Designing a minibinder against a Planctomycetota FHA domain-containing protein

The target is an FHA domain-containing protein from Planctomycetota, and the sequence used here may be a single domain of it.

Target sequence: MLGFLRHPLIANRSETQGAMSVAWIDGVGCFWISLAERVAIGGPETPSAKPLHPRETADIAILSDLKRRHATIVRTGEGYLLEAHGPARVAGREVQDRAMLGDGTLIELGRSVRWRFRQPSAWSLSARLDFVSDHRPTQAVDGLVLLADTCLLGPGDENHIVCPDWAGQVLLVRQKDELWCRSRLDLTVNGHRLGSGRRLRSGDVVTGEDLRFRIEERG

Its binding site combines strands and loops. The binder is a helical miniprotein of 69 residues.

Starting binder: MSRAERLRRARRIFVIFGFAMRDPEEMRRYYREHKEELKEFAEYARANGRKIKSAEEDLRAAERALGEE

This is the structural model for those sequences.
């Protein structure tokens, strides 16, 4: 009976974030890093719409003709699938209920939204979503990482976040709800040497000779 | 701990070993601490993962370089 009638504007922060962090990477962009097993994609909420339950909203809102909750990408075992709630195609084939996603698979949502699903590293179960069409999330981000256990940042297309001018890689390691930073590079976290690794907390800044990024937890 | 959970932990350990070791002494300490997980993941990769089947070869090469055969 605790159907608390939280006012829509008051309740939306914790119900829409799930387990999400944001990385602002100097010279590269802004990236969502989701720890969630399920990530919903859809159109944005409208100001005149009645309040939405978390199950009725998207974790990633795209300015488009998508349903408010159009598809969900689900991590299952060592792979991923797409659950369609509105019109969708995977690898050019219409999705009735769900379809498996492989590395390089084109995802089409509605009439015109197109993304490419990538699992760019053979060693990591993490994935990324690359924007193919011109549609972008309402929150200004340049990409999304679906973090399983490890996330690679660095030069080259085999990374989950591609940082072309970096001299090497940074590894983000998930342990439960914590993110840890490890790297062969000489890095600091808030001025303290990285050493063998350091836990990152919201607001922490990682700095190296030719790189800098900040992590924020979405609350 | 379930078999799936052990394997995910072992994969995480293997990725750290392959990508984050800064020098041979750190690599040796990490290997000695986590050798069972490293070997578990390497065997899994050989048996079940086409894209990662070289993990056993990579581990053996590291073992030779460290003198840990």

On the target, the strands contribute hydrophobic side chains such as L152, L171 and V173, along with the basic R182. The loops supply the aromatic W123, the acidic E78 and D149, and the basic R184. The binder lays its first helix across this surface, with further contacts from its loops and its other two helices.

Each round makes one edit to the running best and is compared with it. All structures and binding effects here are computed estimates, which only experiments could confirm.

Round 1. The edit R to L at position 22 is computed to be strongly unfavorable. In the loop after the binder's first helix, R22 lies against target R184 and G195 and hydrogen-bonds to the G195 backbone. With leucine, no reliable binding pose emerges. A shorter, nonpolar side chain cannot donate that hydrogen bond, which may explain the loss. The starting design remains the running best.

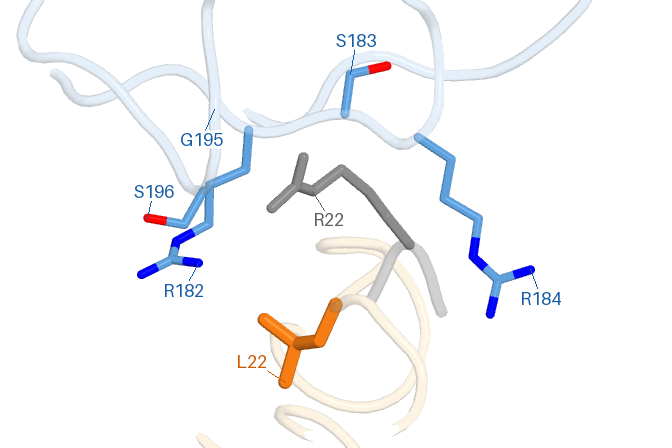
R to L at binder position 22 near target R184, G195 and S196, with the old side chain gray, the new one orange and target residues blue. Dashes in these pictures mark polar contacts in a single prediction; the text goes by what most predictions agree on, which may be fewer bonds.

Round 2. With M to E at position 21, predicted affinity is far lower. This binder loop residue hydrogen-bonds to target R184 through its backbone, and the glutamate variant cannot be placed on the target with confidence. An acid near an arginine might look attractive, but the existing bond makes no use of the side chain. The contacts do not explain the drop, and methionine stays.

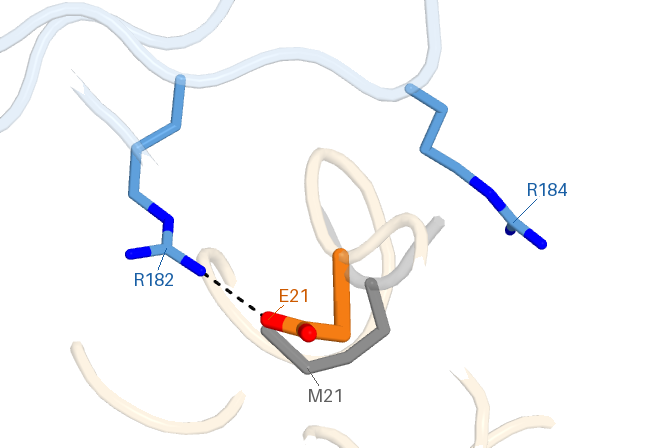
M to E at binder position 21, with target R182 and R184.

Round 3. Changing Y to V at position 44 makes the modelled interaction much weaker. From the binder's second helix, Y44 both rests against target E78 and hydrogen-bonds to it. The valine variant has no dependable pose, plausibly because its short, branched side chain offers neither the ring's surface nor the hydroxyl. The edit is dropped.

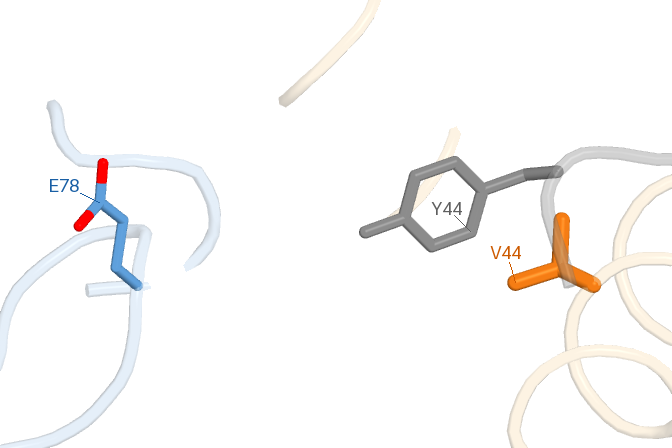
Y to V at binder position 44, with target E78.

Round 4. The edit F to W at position 41 is predicted to be highly deleterious. F41, also in the binder's second helix, sits against target W123 in the starting design. Tryptophan preserves aromatic character, yet the model no longer settles on a convincing complex. The larger ring system may not fit the space between the helices and W123. Phenylalanine is retained.

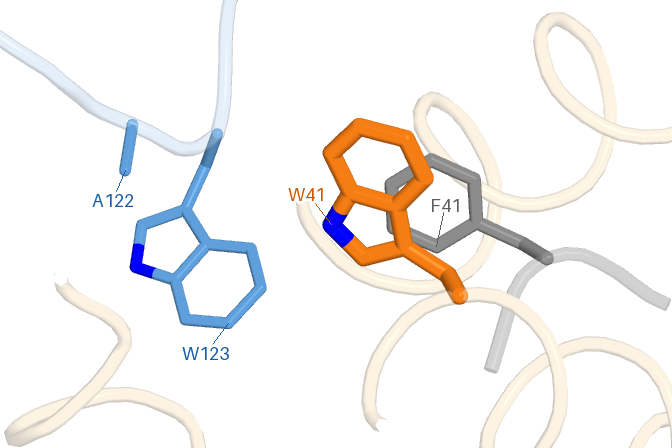
F to W at binder position 41, with target A122 and W123.

Round 5. Replacing R with M at position 12 is computed to be favorable. In the binder's first helix, both side chains lie against target D149 and V173, and the arginine forms no salt bridge there despite the nearby acid. Methionine probably suits the valine better, offering a flexible hydrophobic chain without a charge to accommodate. Binder R11 also gains a hydrogen bond to the backbone of target A122. The M12 design becomes the running best.

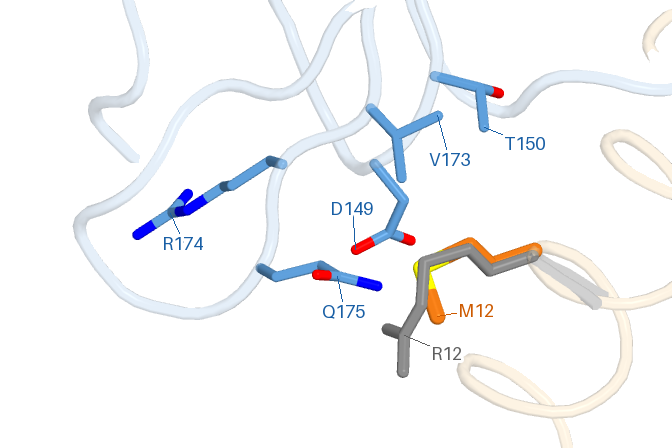
R to M at binder position 12, with target D149, V173 and R174.

Round 6. For A to D at position 20, predicted affinity falls sharply. A20 begins the loop after the binder's first helix and, in the starting design, touches target R182. Aspartate could in principle pair with that arginine, but the variant yields no trustworthy pose. The position may have too little room for a side chain larger than a methyl group. Alanine stays.

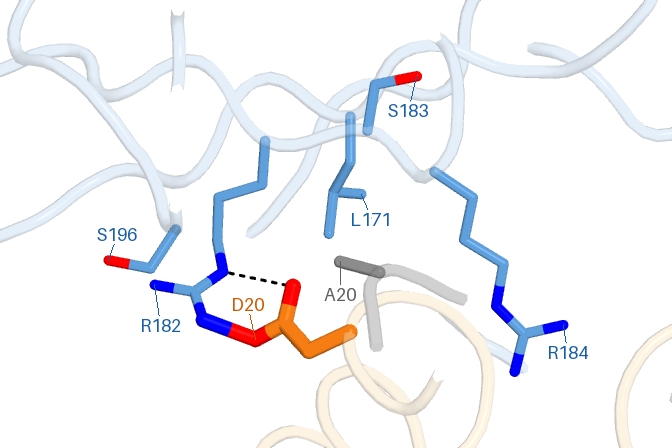
A to D at binder position 20, with target L171, R182 and R184.

Round 7. The edit F to Y at position 19 is predicted to be beneficial. At the end of the binder's first helix, either ring contacts target W123, L152 and Q169. Binder D58 now reaches W123, while two hydrogen bonds drop out of this model: one from the position 19 backbone to target R184, and one from binder R11 to target A122. The hydroxyl may suit the polar surroundings of Q169, though no new hydrogen bond shows this. Y19 is carried forward with M12.

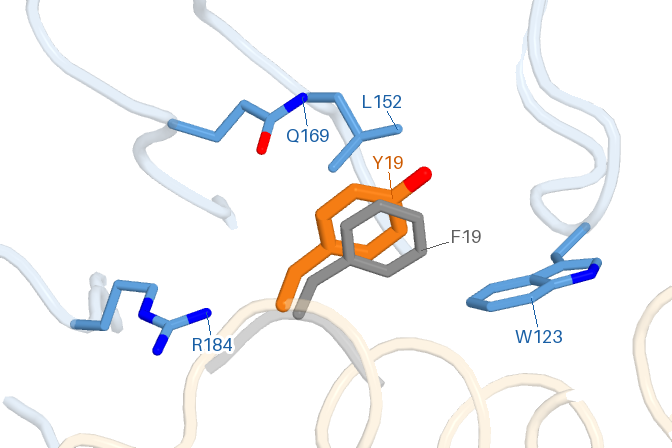
F to Y at binder position 19, with target W123, L152, Q169 and R184.

Round 8. With Y to F at position 44, the modelled interaction gets weaker. The ring still lies against target E78, but the hydrogen bond disappears with the hydroxyl. Elsewhere, binder R50 gains a hydrogen bond to the target A122 backbone, binder R8 approaches the like-charged target R174, and binder A20 and D58 lose their packing on the target. The penalty is milder than with valine, suggesting that ring and hydroxyl each contribute. Tyrosine is kept.

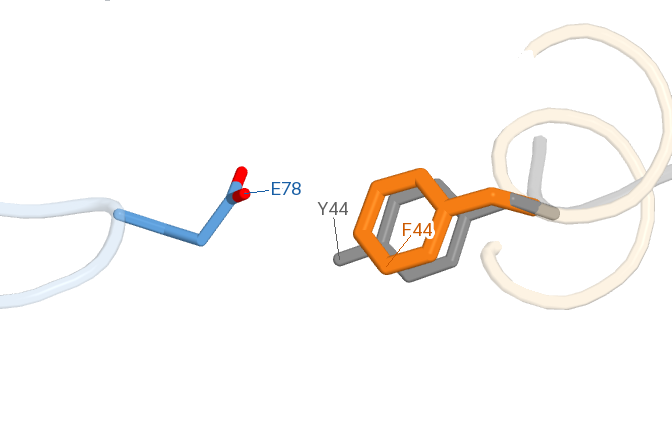
Y to F at binder position 44, with target E78.

Round 9. Changing R to I at position 50 gives higher predicted affinity. The arginine, in the loop after the binder's second helix, has no consistent target partner, whereas isoleucine settles against target A122. Binder R11 regains its hydrogen bond to the A122 backbone, the binder K51 backbone bonds to target W123, and binder R8 meets target L125, although binder D58 leaves W123. A compact hydrophobic side chain seems to help seat this loop. The running best now carries M12, Y19 and I50.

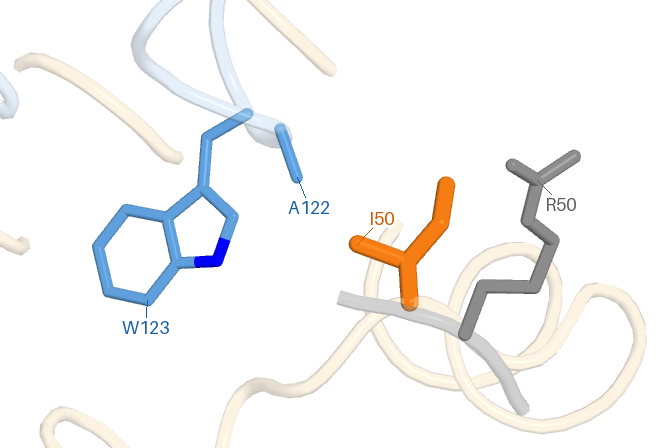
R to I at binder position 50, with the old binder laid onto the new pose, beside target A122 and W123.

Round 10. The edit A to I at position 20 is computed to be very unfavorable. In the running best, this binder alanine only grazes target L171, R182, S183 and R184. Such light contact might suggest a gap to fill, but isoleucine leaves the complex without a reliable pose. Since both a charged and a hydrophobic replacement fare badly, limited space or a constrained loop shape is the likelier explanation. Alanine is retained.

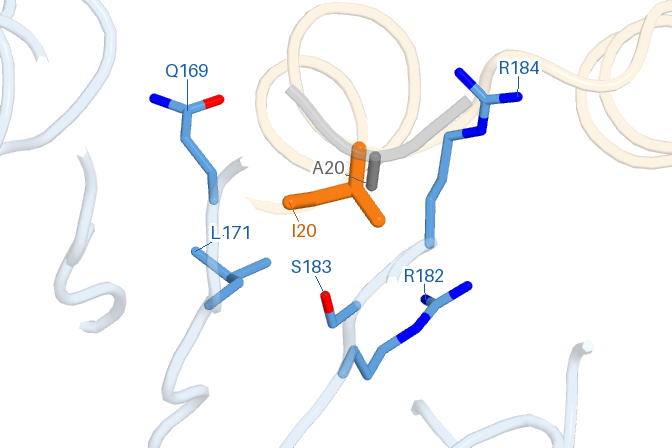
A to I at binder position 20, with target L171, R182, S183 and R184.

Round 11. Predicted affinity is lower with I to M at position 52. Both residues contact target W123 from the binder's loop. Binder D58 gains a salt bridge with target R184, but binder F14 loses its packing against W123 and binder Y44 its packing against target E78. The branched, less flexible isoleucine may hold the neighboring contacts in place more effectively, and it stays.

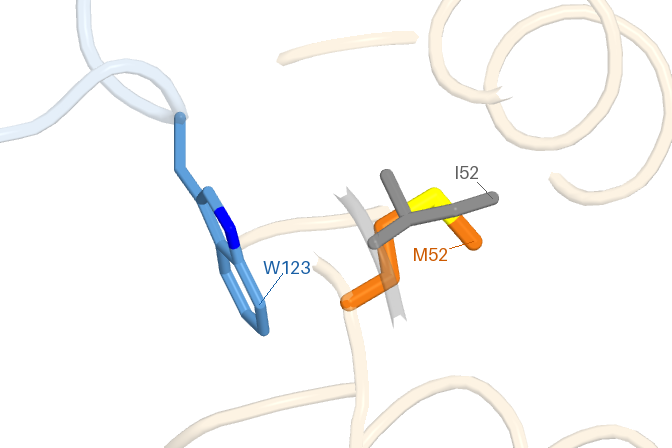
I to M at binder position 52, with target W123.

Round 12. The edit G to A at position 18 is predicted to be neutral. Near the end of the binder's first helix, G18 hydrogen-bonds through its backbone to target R184. Alanine preserves this bond and adds contact with target W123. There is apparently room for a methyl group, but the added contact brings no clear computed benefit, so the running best keeps glycine.

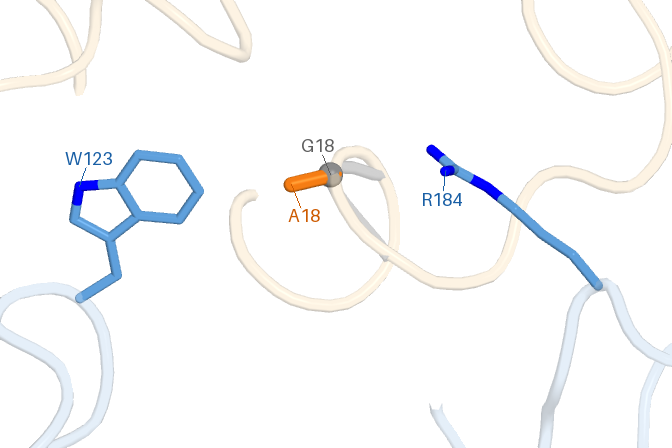
G to A at binder position 18, with target W123 and R184.

Round 13. Replacing F with L at position 14 is predicted to be strongly deleterious. Leucine still touches target W123 from the binder's first helix, but contacts farther along change. The binder Y19 backbone loses its hydrogen bond to target R184, present again in the running best, and binder R22 leaves target G195 to bond with the R184 backbone. The aromatic ring may therefore help position the helix and the following loop. F14 remains.

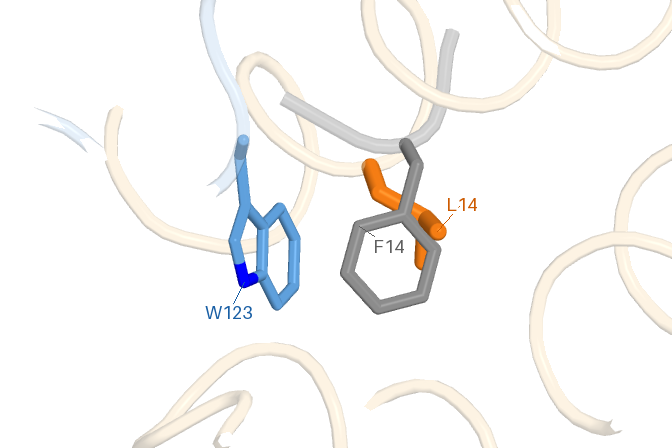
F to L at binder position 14, with target W123.

Round 14. With Y to M at position 44, the modelled interaction becomes far weaker. Binder Y44 supplies packing and a hydrogen bond at target E78, and the methionine variant finds no credible pose. Methionine is longer than valine but likewise lacks the ring and hydroxyl. Together, the three replacements suggest that hydrophobic bulk alone is insufficient here. Tyrosine stays.

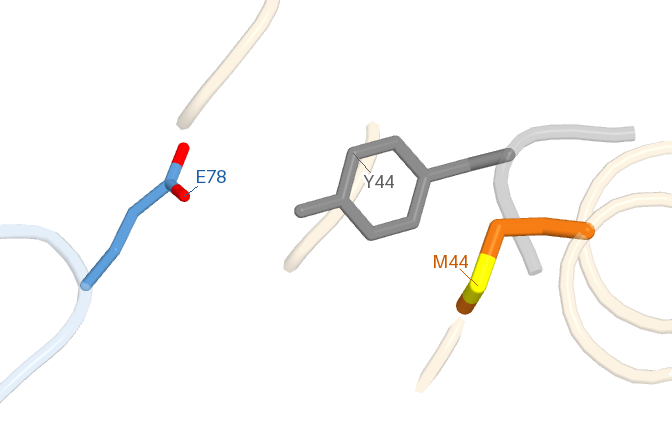
Y to M at binder position 44, with target E78.

Round 15. The edit R to F at position 22 makes predicted affinity much lower. Binder R22 now lies along target R184, G195 and S196, still hydrogen-bonding to the G195 backbone. With phenylalanine, the placement of the binder becomes uncertain. As with leucine, the likely problem is the loss of a long side chain with a hydrogen-bond donor at its tip. Arginine is kept.

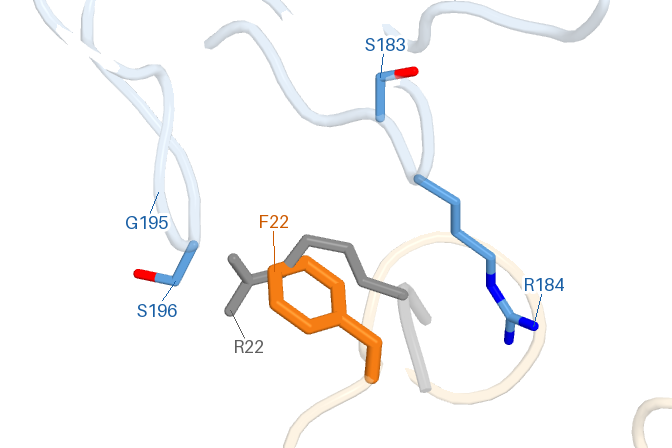
R to F at binder position 22, with target R184, G195 and S196.

Round 16. Changing G to S at position 18 leaves predicted affinity about the same. Like alanine, the binder's serine keeps the backbone hydrogen bond to target R184 and touches target W123. Its hydroxyl finds no hydrogen-bond partner on the target. The position appears to accept small side chains, polar or not, and the running best is unchanged.

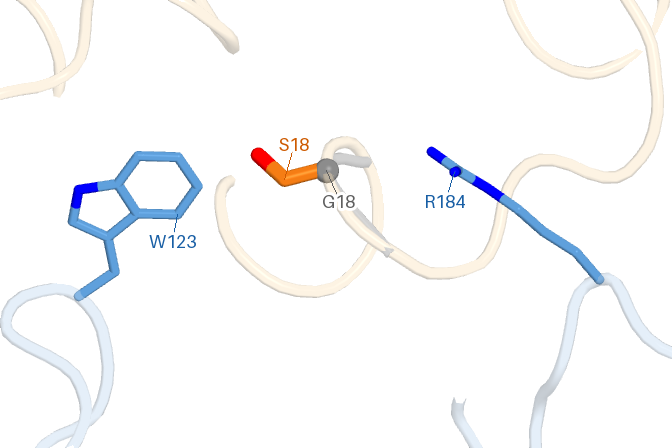
G to S at binder position 18, with target W123 and R184.

Round 17. The edit I to H at position 16 is computed to be highly unfavorable. From the binder's first helix, I16 nestles against target L171, V173 and R182. The histidine variant gives no well-defined pose. A flat, polar ring is probably a poor match for this largely aliphatic patch on the target's strands. Isoleucine is retained.

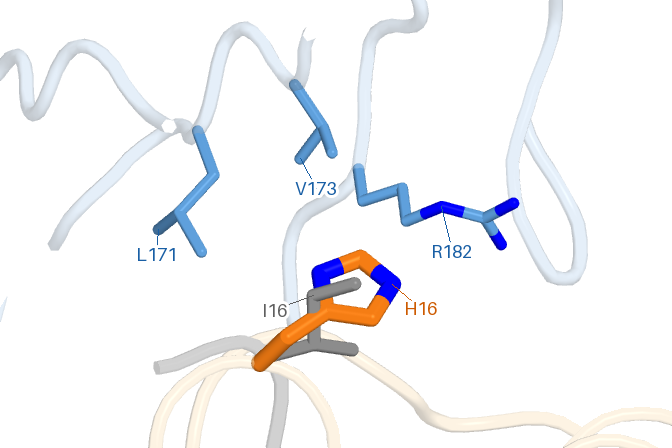
I to H at binder position 16, with target L171, V173 and R182.

Round 18. The edit Y to F at position 30 is computed to be neutral. In the binder's second helix, either ring only brushes target R182. The same chemical change carries a predicted cost at position 44, where the hydroxyl has a target partner, but here there is no such bond to lose. The running best keeps Y30.

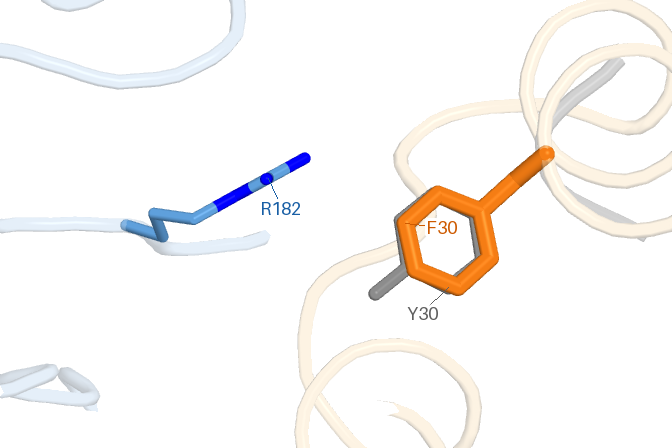
Y to F at binder position 30, with target R182.

The best design overall is the one from round 9, with R to M at position 12, F to Y at position 19 and R to I at position 50. Its predicted affinity is far higher than that of the start, and its interface is modelled with confidence.

Final binder: MSRAERLRRARMIFVIFGYAMRDPEEMRRYYREHKEELKEFAEYARANGIKIKSAEEDLRAAERALGEE

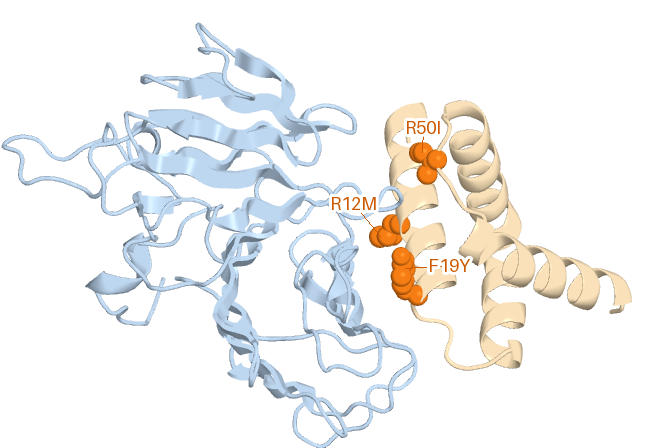
The final complex, with the target pale blue, the binder pale orange and the side chains that differ from the start as orange spheres.

For this target, the predictions favor a binder that surrounds W123 with aromatic and aliphatic side chains. Binder F14, V15, Y19, I52 and A55 all contact it, while I50 covers the adjacent target A122. The modelled preferences are phenylalanine at 14, tyrosine at 19 and isoleucine at 50 and 52. Over the target's L171 and V173, they favor nonpolar residues, with methionine at binder position 12 and isoleucine at 16.

Polar contacts border this packing. The predictions favor tyrosine at binder position 44 for target E78, and arginine at 22 for the target G195 backbone. Binder R8, R11 and E26 form modelled salt bridges with target D149, E78 and R182 respectively, although no edit tests them. The binder backbone at 18, 19 and 21 bonds to target R184, and this stretch fares best with a small residue at 18, alanine at 20 and methionine at 21.

The predictions argue against enlarging binder positions 20 or 41, placing an acid at 20 or 21 merely because target arginines are near, and putting a polar ring at 16. They also disfavor giving up the aromatic ring at 14, or trading the hydrogen-bonding side chains at 22 and 44 for purely hydrophobic ones.